# A minibinder for the biofilm growth-associated repressor

The target was the biofilm growth-associated repressor.

Target sequence: MDDRRSTLFDQLGVVGKAFASPRRLELVDLLAQGERTVDALARTAGMGVTTVSAHLQVLKLANLVSTRREGTRVHYRLAGDDVAALYDALRTVGRERSADVGRALEAYLDVPGSQEVGLVTRSELTAALDEGSADVIDVRPVEEYLAGHVPGARSVPLEDLAAQVSDLHTRGPVIAYCRGAFCVLAHDAVRILAASGVEARRLEDGMLEWRTHGHPVAVGA

Starting binder: SLFNRIWVIFPDEAELIEMEKDYTKKEMLEIAEKVLEEAKKKGYKLDDPLVDDKDGNIILEVVKQ

All structures and all shifts in binding described here came from computation, not from experiment.

## The binder's first two strands and their loop

From what the model said, the first step, P11T, likely diminished binding. The binder's P11, in a loop, had only grazed target R23. Threonine made a backbone hydrogen bond to target H55, while binder D12 gained a salt bridge with target R23 and binder N57 a hydrogen bond to target Q57. These gains do not explain the result; perhaps the rigid proline had helped shape the loop. The starting design remained the baseline.

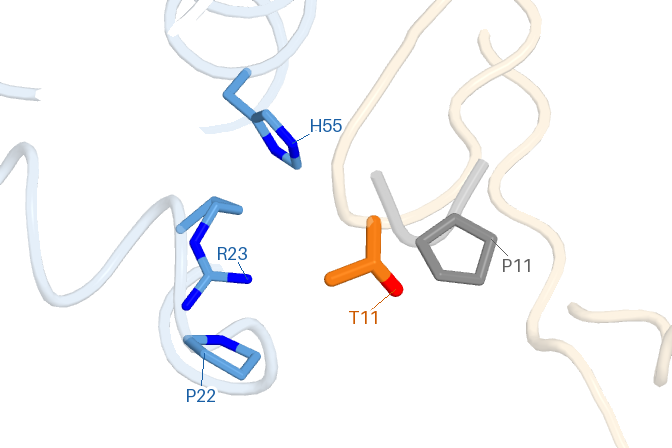
P11T beside target P22, R23 and H55, with the old side chain in gray, the new one in orange and target residues in blue. Only one of the repeated predictions is pictured each time, with dashes for its possible hydrogen bonds; the text counts only contacts that most of the models share.

The model indicated that W7Y/A14P/V51F greatly weakened the interface. Binder W7, on strand 1, had rested against target S53, A54 and Q57, and V51, on strand 3, had brushed target L61. Binder A14, on strand 2, had touched target T51 and hydrogen-bonded to it through the backbone. The variant could not be placed reliably on the target. Proline lacks an amide hydrogen and fits strands poorly, making A14P a plausible but unproven cause. All three changes were dropped.

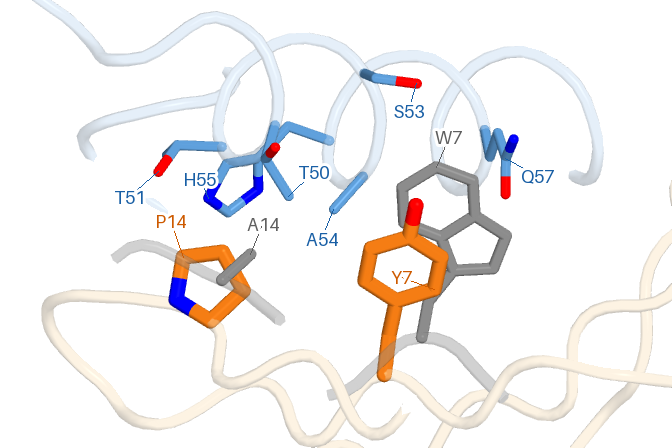
W7Y/A14P with target T50, T51, S53, A54, H55 and Q57.

## Polar contacts around strands 3 and 4

With D47F/D52K, predicted affinity fell below the baseline. On binder strand 3, D47 gave up a salt bridge with target K17, and phenylalanine lay against target K17 and A20 instead. Binder D52 had leaned on target L61, whereas lysine only skimmed target V58. Binder D48 took over the bridge to K17, but binder L50 lost its hold on target V58 and L61. That lost hydrophobic contact may have been the main cost, and the pair was not kept.

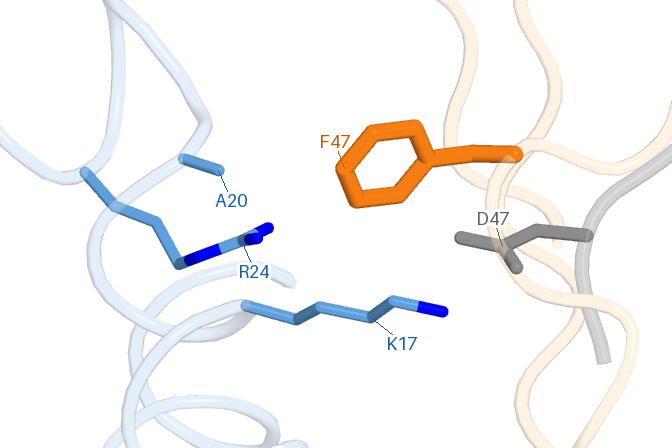
D47F with target K17, A20 and R24.

N57Q came next, and predicted binding improved. The binder's N57, on strand 4, had scarcely reached the target's Q57. Glutamine carries the same amide one carbon farther out, and this extra reach apparently allowed the hydrogen bond that now joined the two. Binder D55, in the nearby loop, also gained a salt bridge with target K60. This design became the baseline.

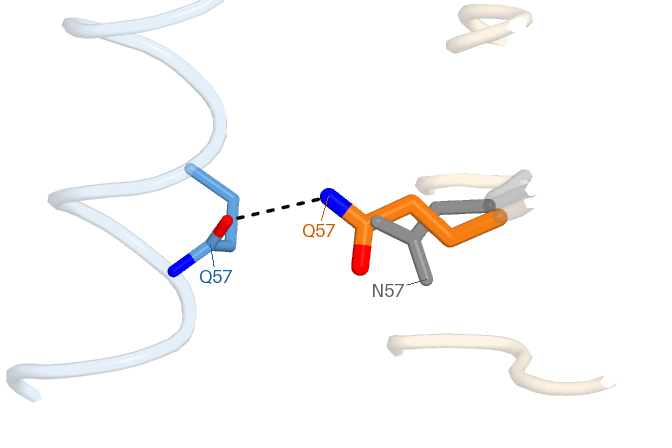
Binder change N57Q opposite the target's Q57.

According to the model, E38K/D48E likely enhanced binding. Binder position 38, on the helix, made no lasting contact with the target as either residue. On strand 3, D48 had made none in the baseline, but the longer glutamate formed a salt bridge with target K17. That bridge is the more visible explanation, although neither change was tested alone. Both entered the baseline.

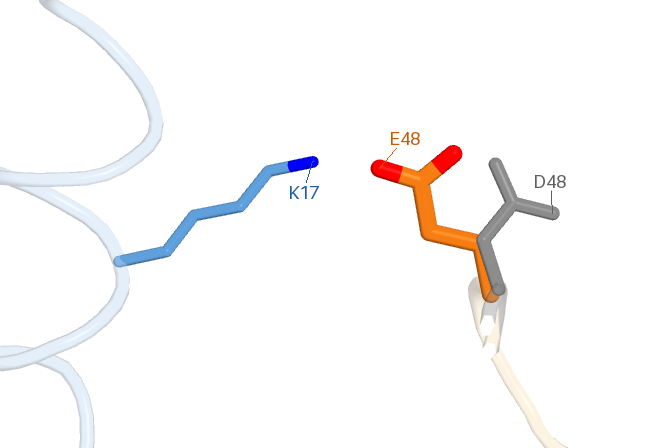
D48E with target K17.

## The interface around target V58, L61 and R24

In the model, L16F/L50Q/E61G weakened the interface severely. Binder L16, on strand 2, had lightly touched target T50. Binder L50 had covered target V58 and L61, and binder E61, on strand 4, had formed a salt bridge with target R24. No dependable complex emerged. Putting a polar amide against a hydrophobic patch and replacing a charged strand residue with flexible glycine could each have hurt. The baseline stood.

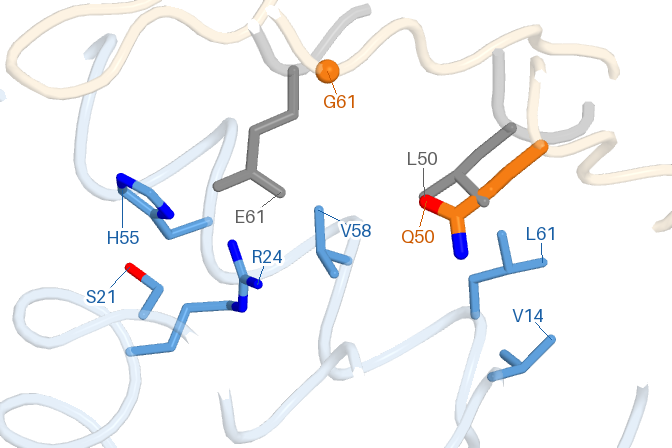
L50Q/E61G with target S21, R24, H55, V58 and L61.

For D52M/D55K/I59L, computed affinity was far below the baseline. Binder D52 had contacted target L61, D55 had paired with target K60, and I59, on strand 4, had sat against target Q57 and V58. The variant's position on the target was too uncertain to read new contacts. Lysine at 55 would face another positive charge, so repulsion may have contributed. None of the changes was retained.

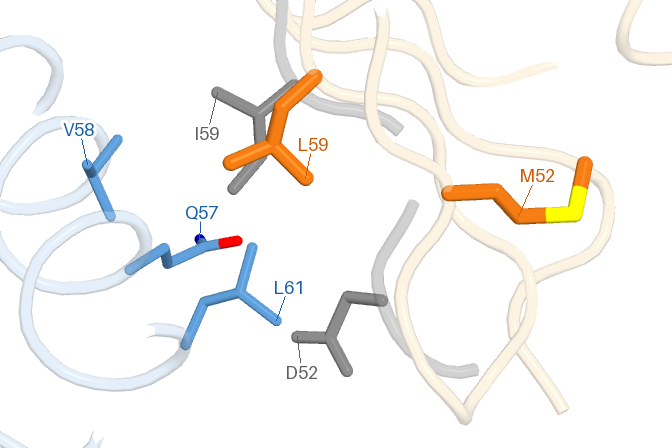
D52M/I59L with target Q57, V58 and L61.

E15L/I59M/E61L followed, and predicted binding deteriorated sharply. Binder position 15, on strand 2, lost its faint contact with target T50, and binder A14 shifted its packing from target T51 to T50. Methionine at 59 kept contact with target Q57 and V58 and added L61. Leucine at 61, however, could not pair with target R24 and merely grazed target V58. The lost salt bridge may have outweighed the added hydrophobic contact. The baseline was unchanged.

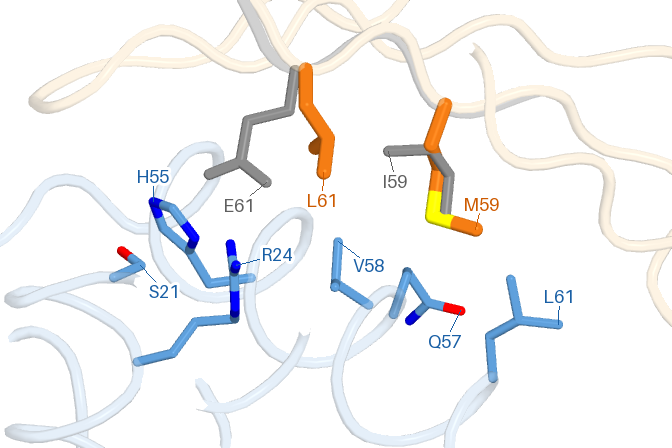
I59M/E61L with target R24, H55, Q57, V58 and L61.

Going by the model, L50M/I59V likely diminished binding a great deal. Methionine at binder position 50 made no persistent contact, where leucine had covered target V58 and L61. Valine at 59, one carbon smaller than isoleucine, lost target Q57 and only brushed V58 and L61. Binder A14 picked up target T50, but the hydrophobic patch was left poorly covered, which probably explains the decline. The pair was discarded.

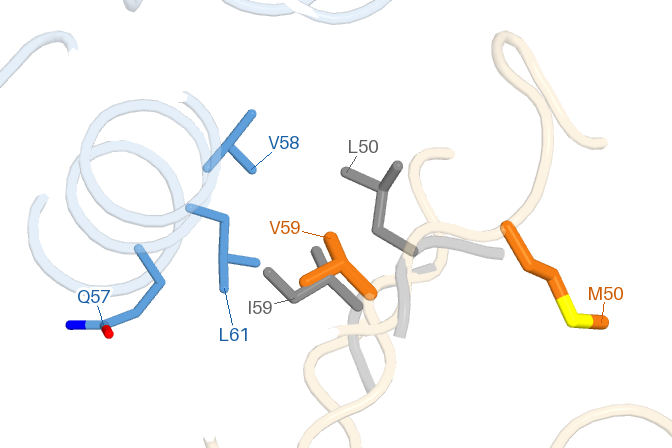
L50M/I59V with target Q57, V58 and L61.

## Strand 1 against target A54 and H55

The model suggested that I9Y/P11Y drastically weakened the interface. Binder I9, on strand 1, had nestled against target A54 and H55, with P11 just reaching target R23. With tyrosine at both positions, no credible binding arrangement was found. The large rings may have crowded a close-fitting surface, and the loop also lost its proline. Neither change was kept.

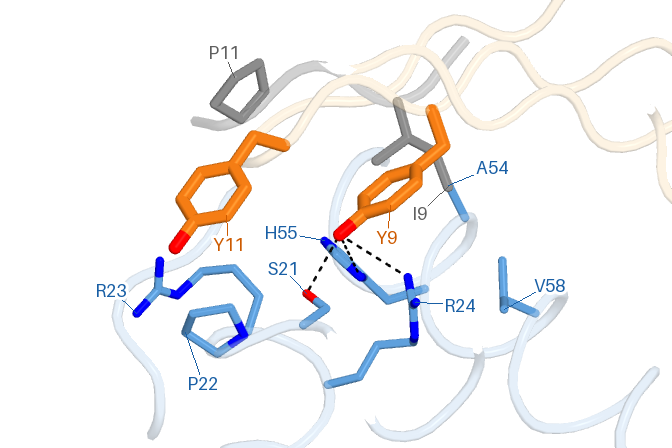
I9Y/P11Y with target P22, R23, R24, A54 and H55.

With I9V alone, expected affinity was lowered. Valine still touched target A54 and H55, but the effects spread. Binder A14 lost both its hydrogen bond and its packing with target T51, meeting T50 instead, and binder L50 lost target V58. Isoleucine's extra carbon seems to have helped seat the whole sheet, so I9 stayed.

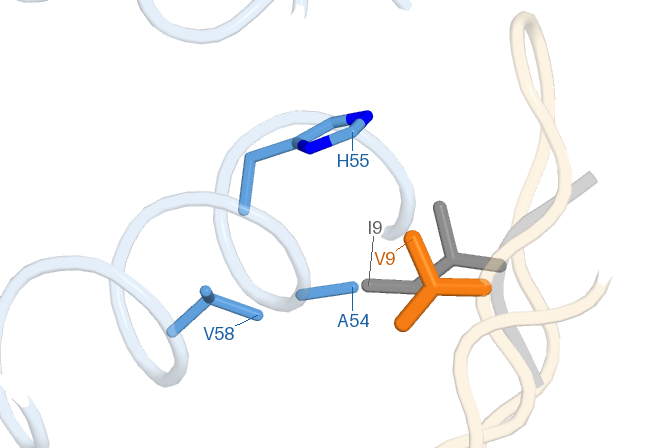
I9V with target A54, H55 and V58.

## Side chains across the binder's sheet

P49M/L50M/V63E was the next step, and predicted binding rose above the baseline. Binder positions 49 and 63, on strands 3 and 4, had no sustained target contact before or after. M50 covered target V58 and L61 as leucine had, and binder D47 lost its bridge to target K17. The contacts do not account for the gain, though removing a proline from strand 3 may have steadied the sheet. M50 engaged the target here, with I59 present, as it had not alongside V59. All three changes joined the baseline.

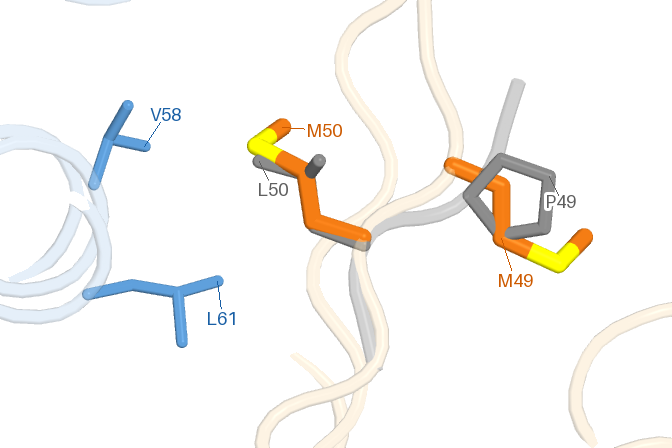
P49M/L50M with target V58 and L61.

By the model's account, W7M/M50L/E61I likely diminished binding substantially. Methionine at binder position 7 reached only target A54, losing the tryptophan's contacts with S53 and Q57. Isoleucine at 61 reduced the salt bridge with target R24 to glancing contact with R24 and V58. Binder L50 still covered target V58 and L61, and A14 gained target T50, but the bridges from binder E48 to target K17 and binder D55 to target K60 disappeared. Losing both the ring and the charge pairs probably mattered, and the baseline stood.

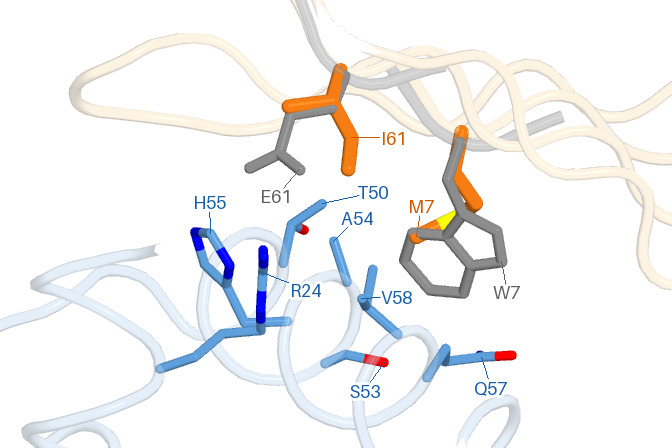
W7M/E61I with target R24, S53, A54, Q57 and V58.

The model found that M50L/I59L weakened the interface. Leucine at binder position 50 preserved methionine's contacts with target V58 and L61. Leucine at 59 kept target Q57 but lost V58, and binder D55 lost its bridge to target K60. Leucine branches farther from the backbone than isoleucine and may have fitted less well at 59, although that change was not isolated. Both were set aside.

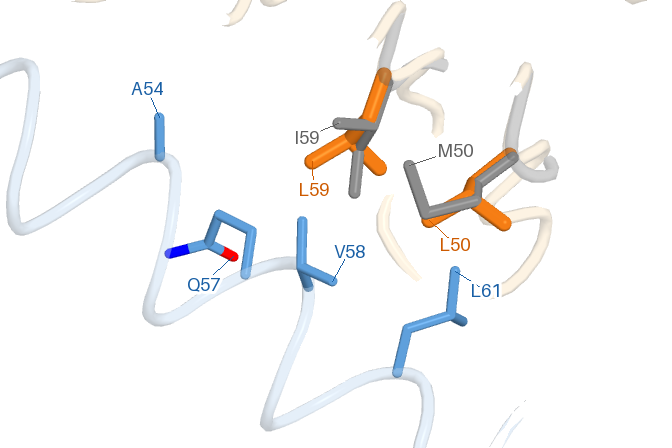
M50L/I59L with target A54, Q57, V58 and L61.

With W7Y/A39L/V51I, predicted affinity stayed about level with the baseline. Tyrosine at binder position 7 kept the contacts with target S53, A54 and Q57 and added a hydrogen bond to S53. Binder position 39, on the helix, stayed clear of the target, and I51 brushed target L61 as valine had. Tyrosine thus appeared to be an adequate substitute, suggesting that the earlier W7Y/A14P/V51F result owed more to its other changes. The baseline was retained.

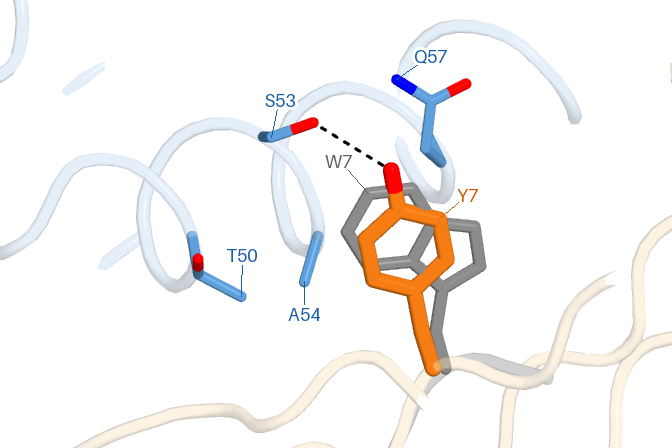
W7Y with target T50, S53, A54 and Q57.

V51I was then tried alone, and predicted binding held roughly steady. Both side chains made only marginal contact with target L61, so the extra carbon apparently had little to engage. The binder kept V51.

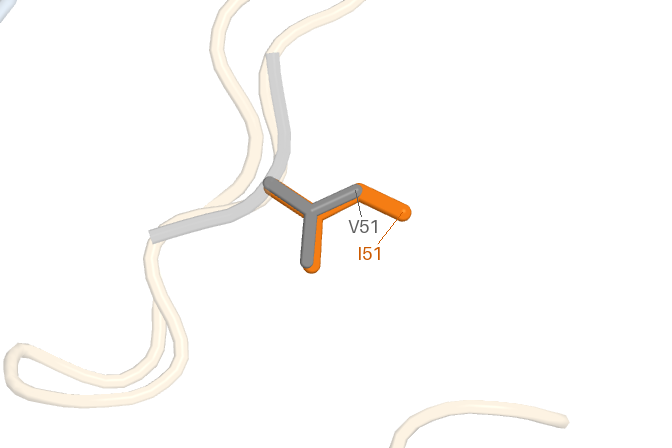
V51I, with no target residue near enough to be drawn.

## What this target wants from a binder

The best design carried E38K/D48E/P49M/L50M/N57Q/V63E. It had a confidently modelled interface and was predicted to bind far better than the starting design.

Final binder: SLFNRIWVIFPDEAELIEMEKDYTKKEMLEIAEKVLEKAKKKGYKLDEMMVDDKDGQIILEVEKQ

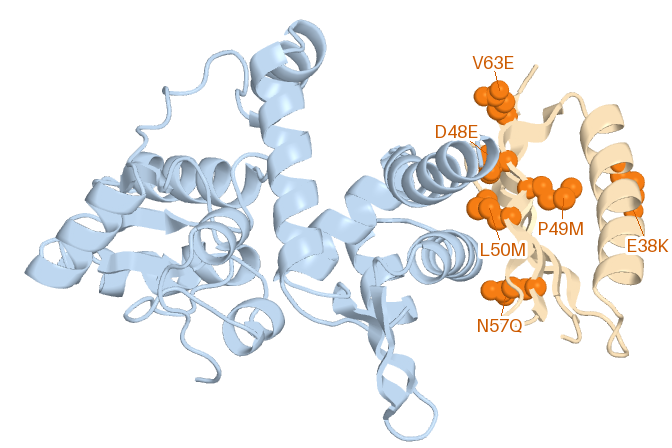
The whole final complex, with the target in pale blue, the binder in pale orange and side chains that differ from the start as orange spheres.

The predictions favored a binder sheet with a closely fitted hydrophobic center, laid against the target's helices. Binder position 7 suited an aromatic ring, tryptophan or tyrosine, over target S53, A54 and Q57. Isoleucine was preferred at 9, against target A54 and H55, and at 59, against target Q57 and V58. Methionine or leucine at 50 could cover target V58 and L61, with binder D52 also touching L61. Binder A14 supplied a backbone hydrogen bond to target T51.

Around that center, the predictions favored acidic side chains facing the target's basic ones: binder E48 with K17, D55 with K60, and E61 with R24. Glutamine at binder position 57 had the reach to hydrogen-bond with the target's Q57.

The clearest changes to avoid, each tested alone, were shrinking I9 to valine and replacing P11 with threonine. Every variant that replaced I59 or removed the charge of E61 also had weaker predicted binding, as did those with proline at 14, glutamine at 50 or lysine at 55, though all of these came with other changes.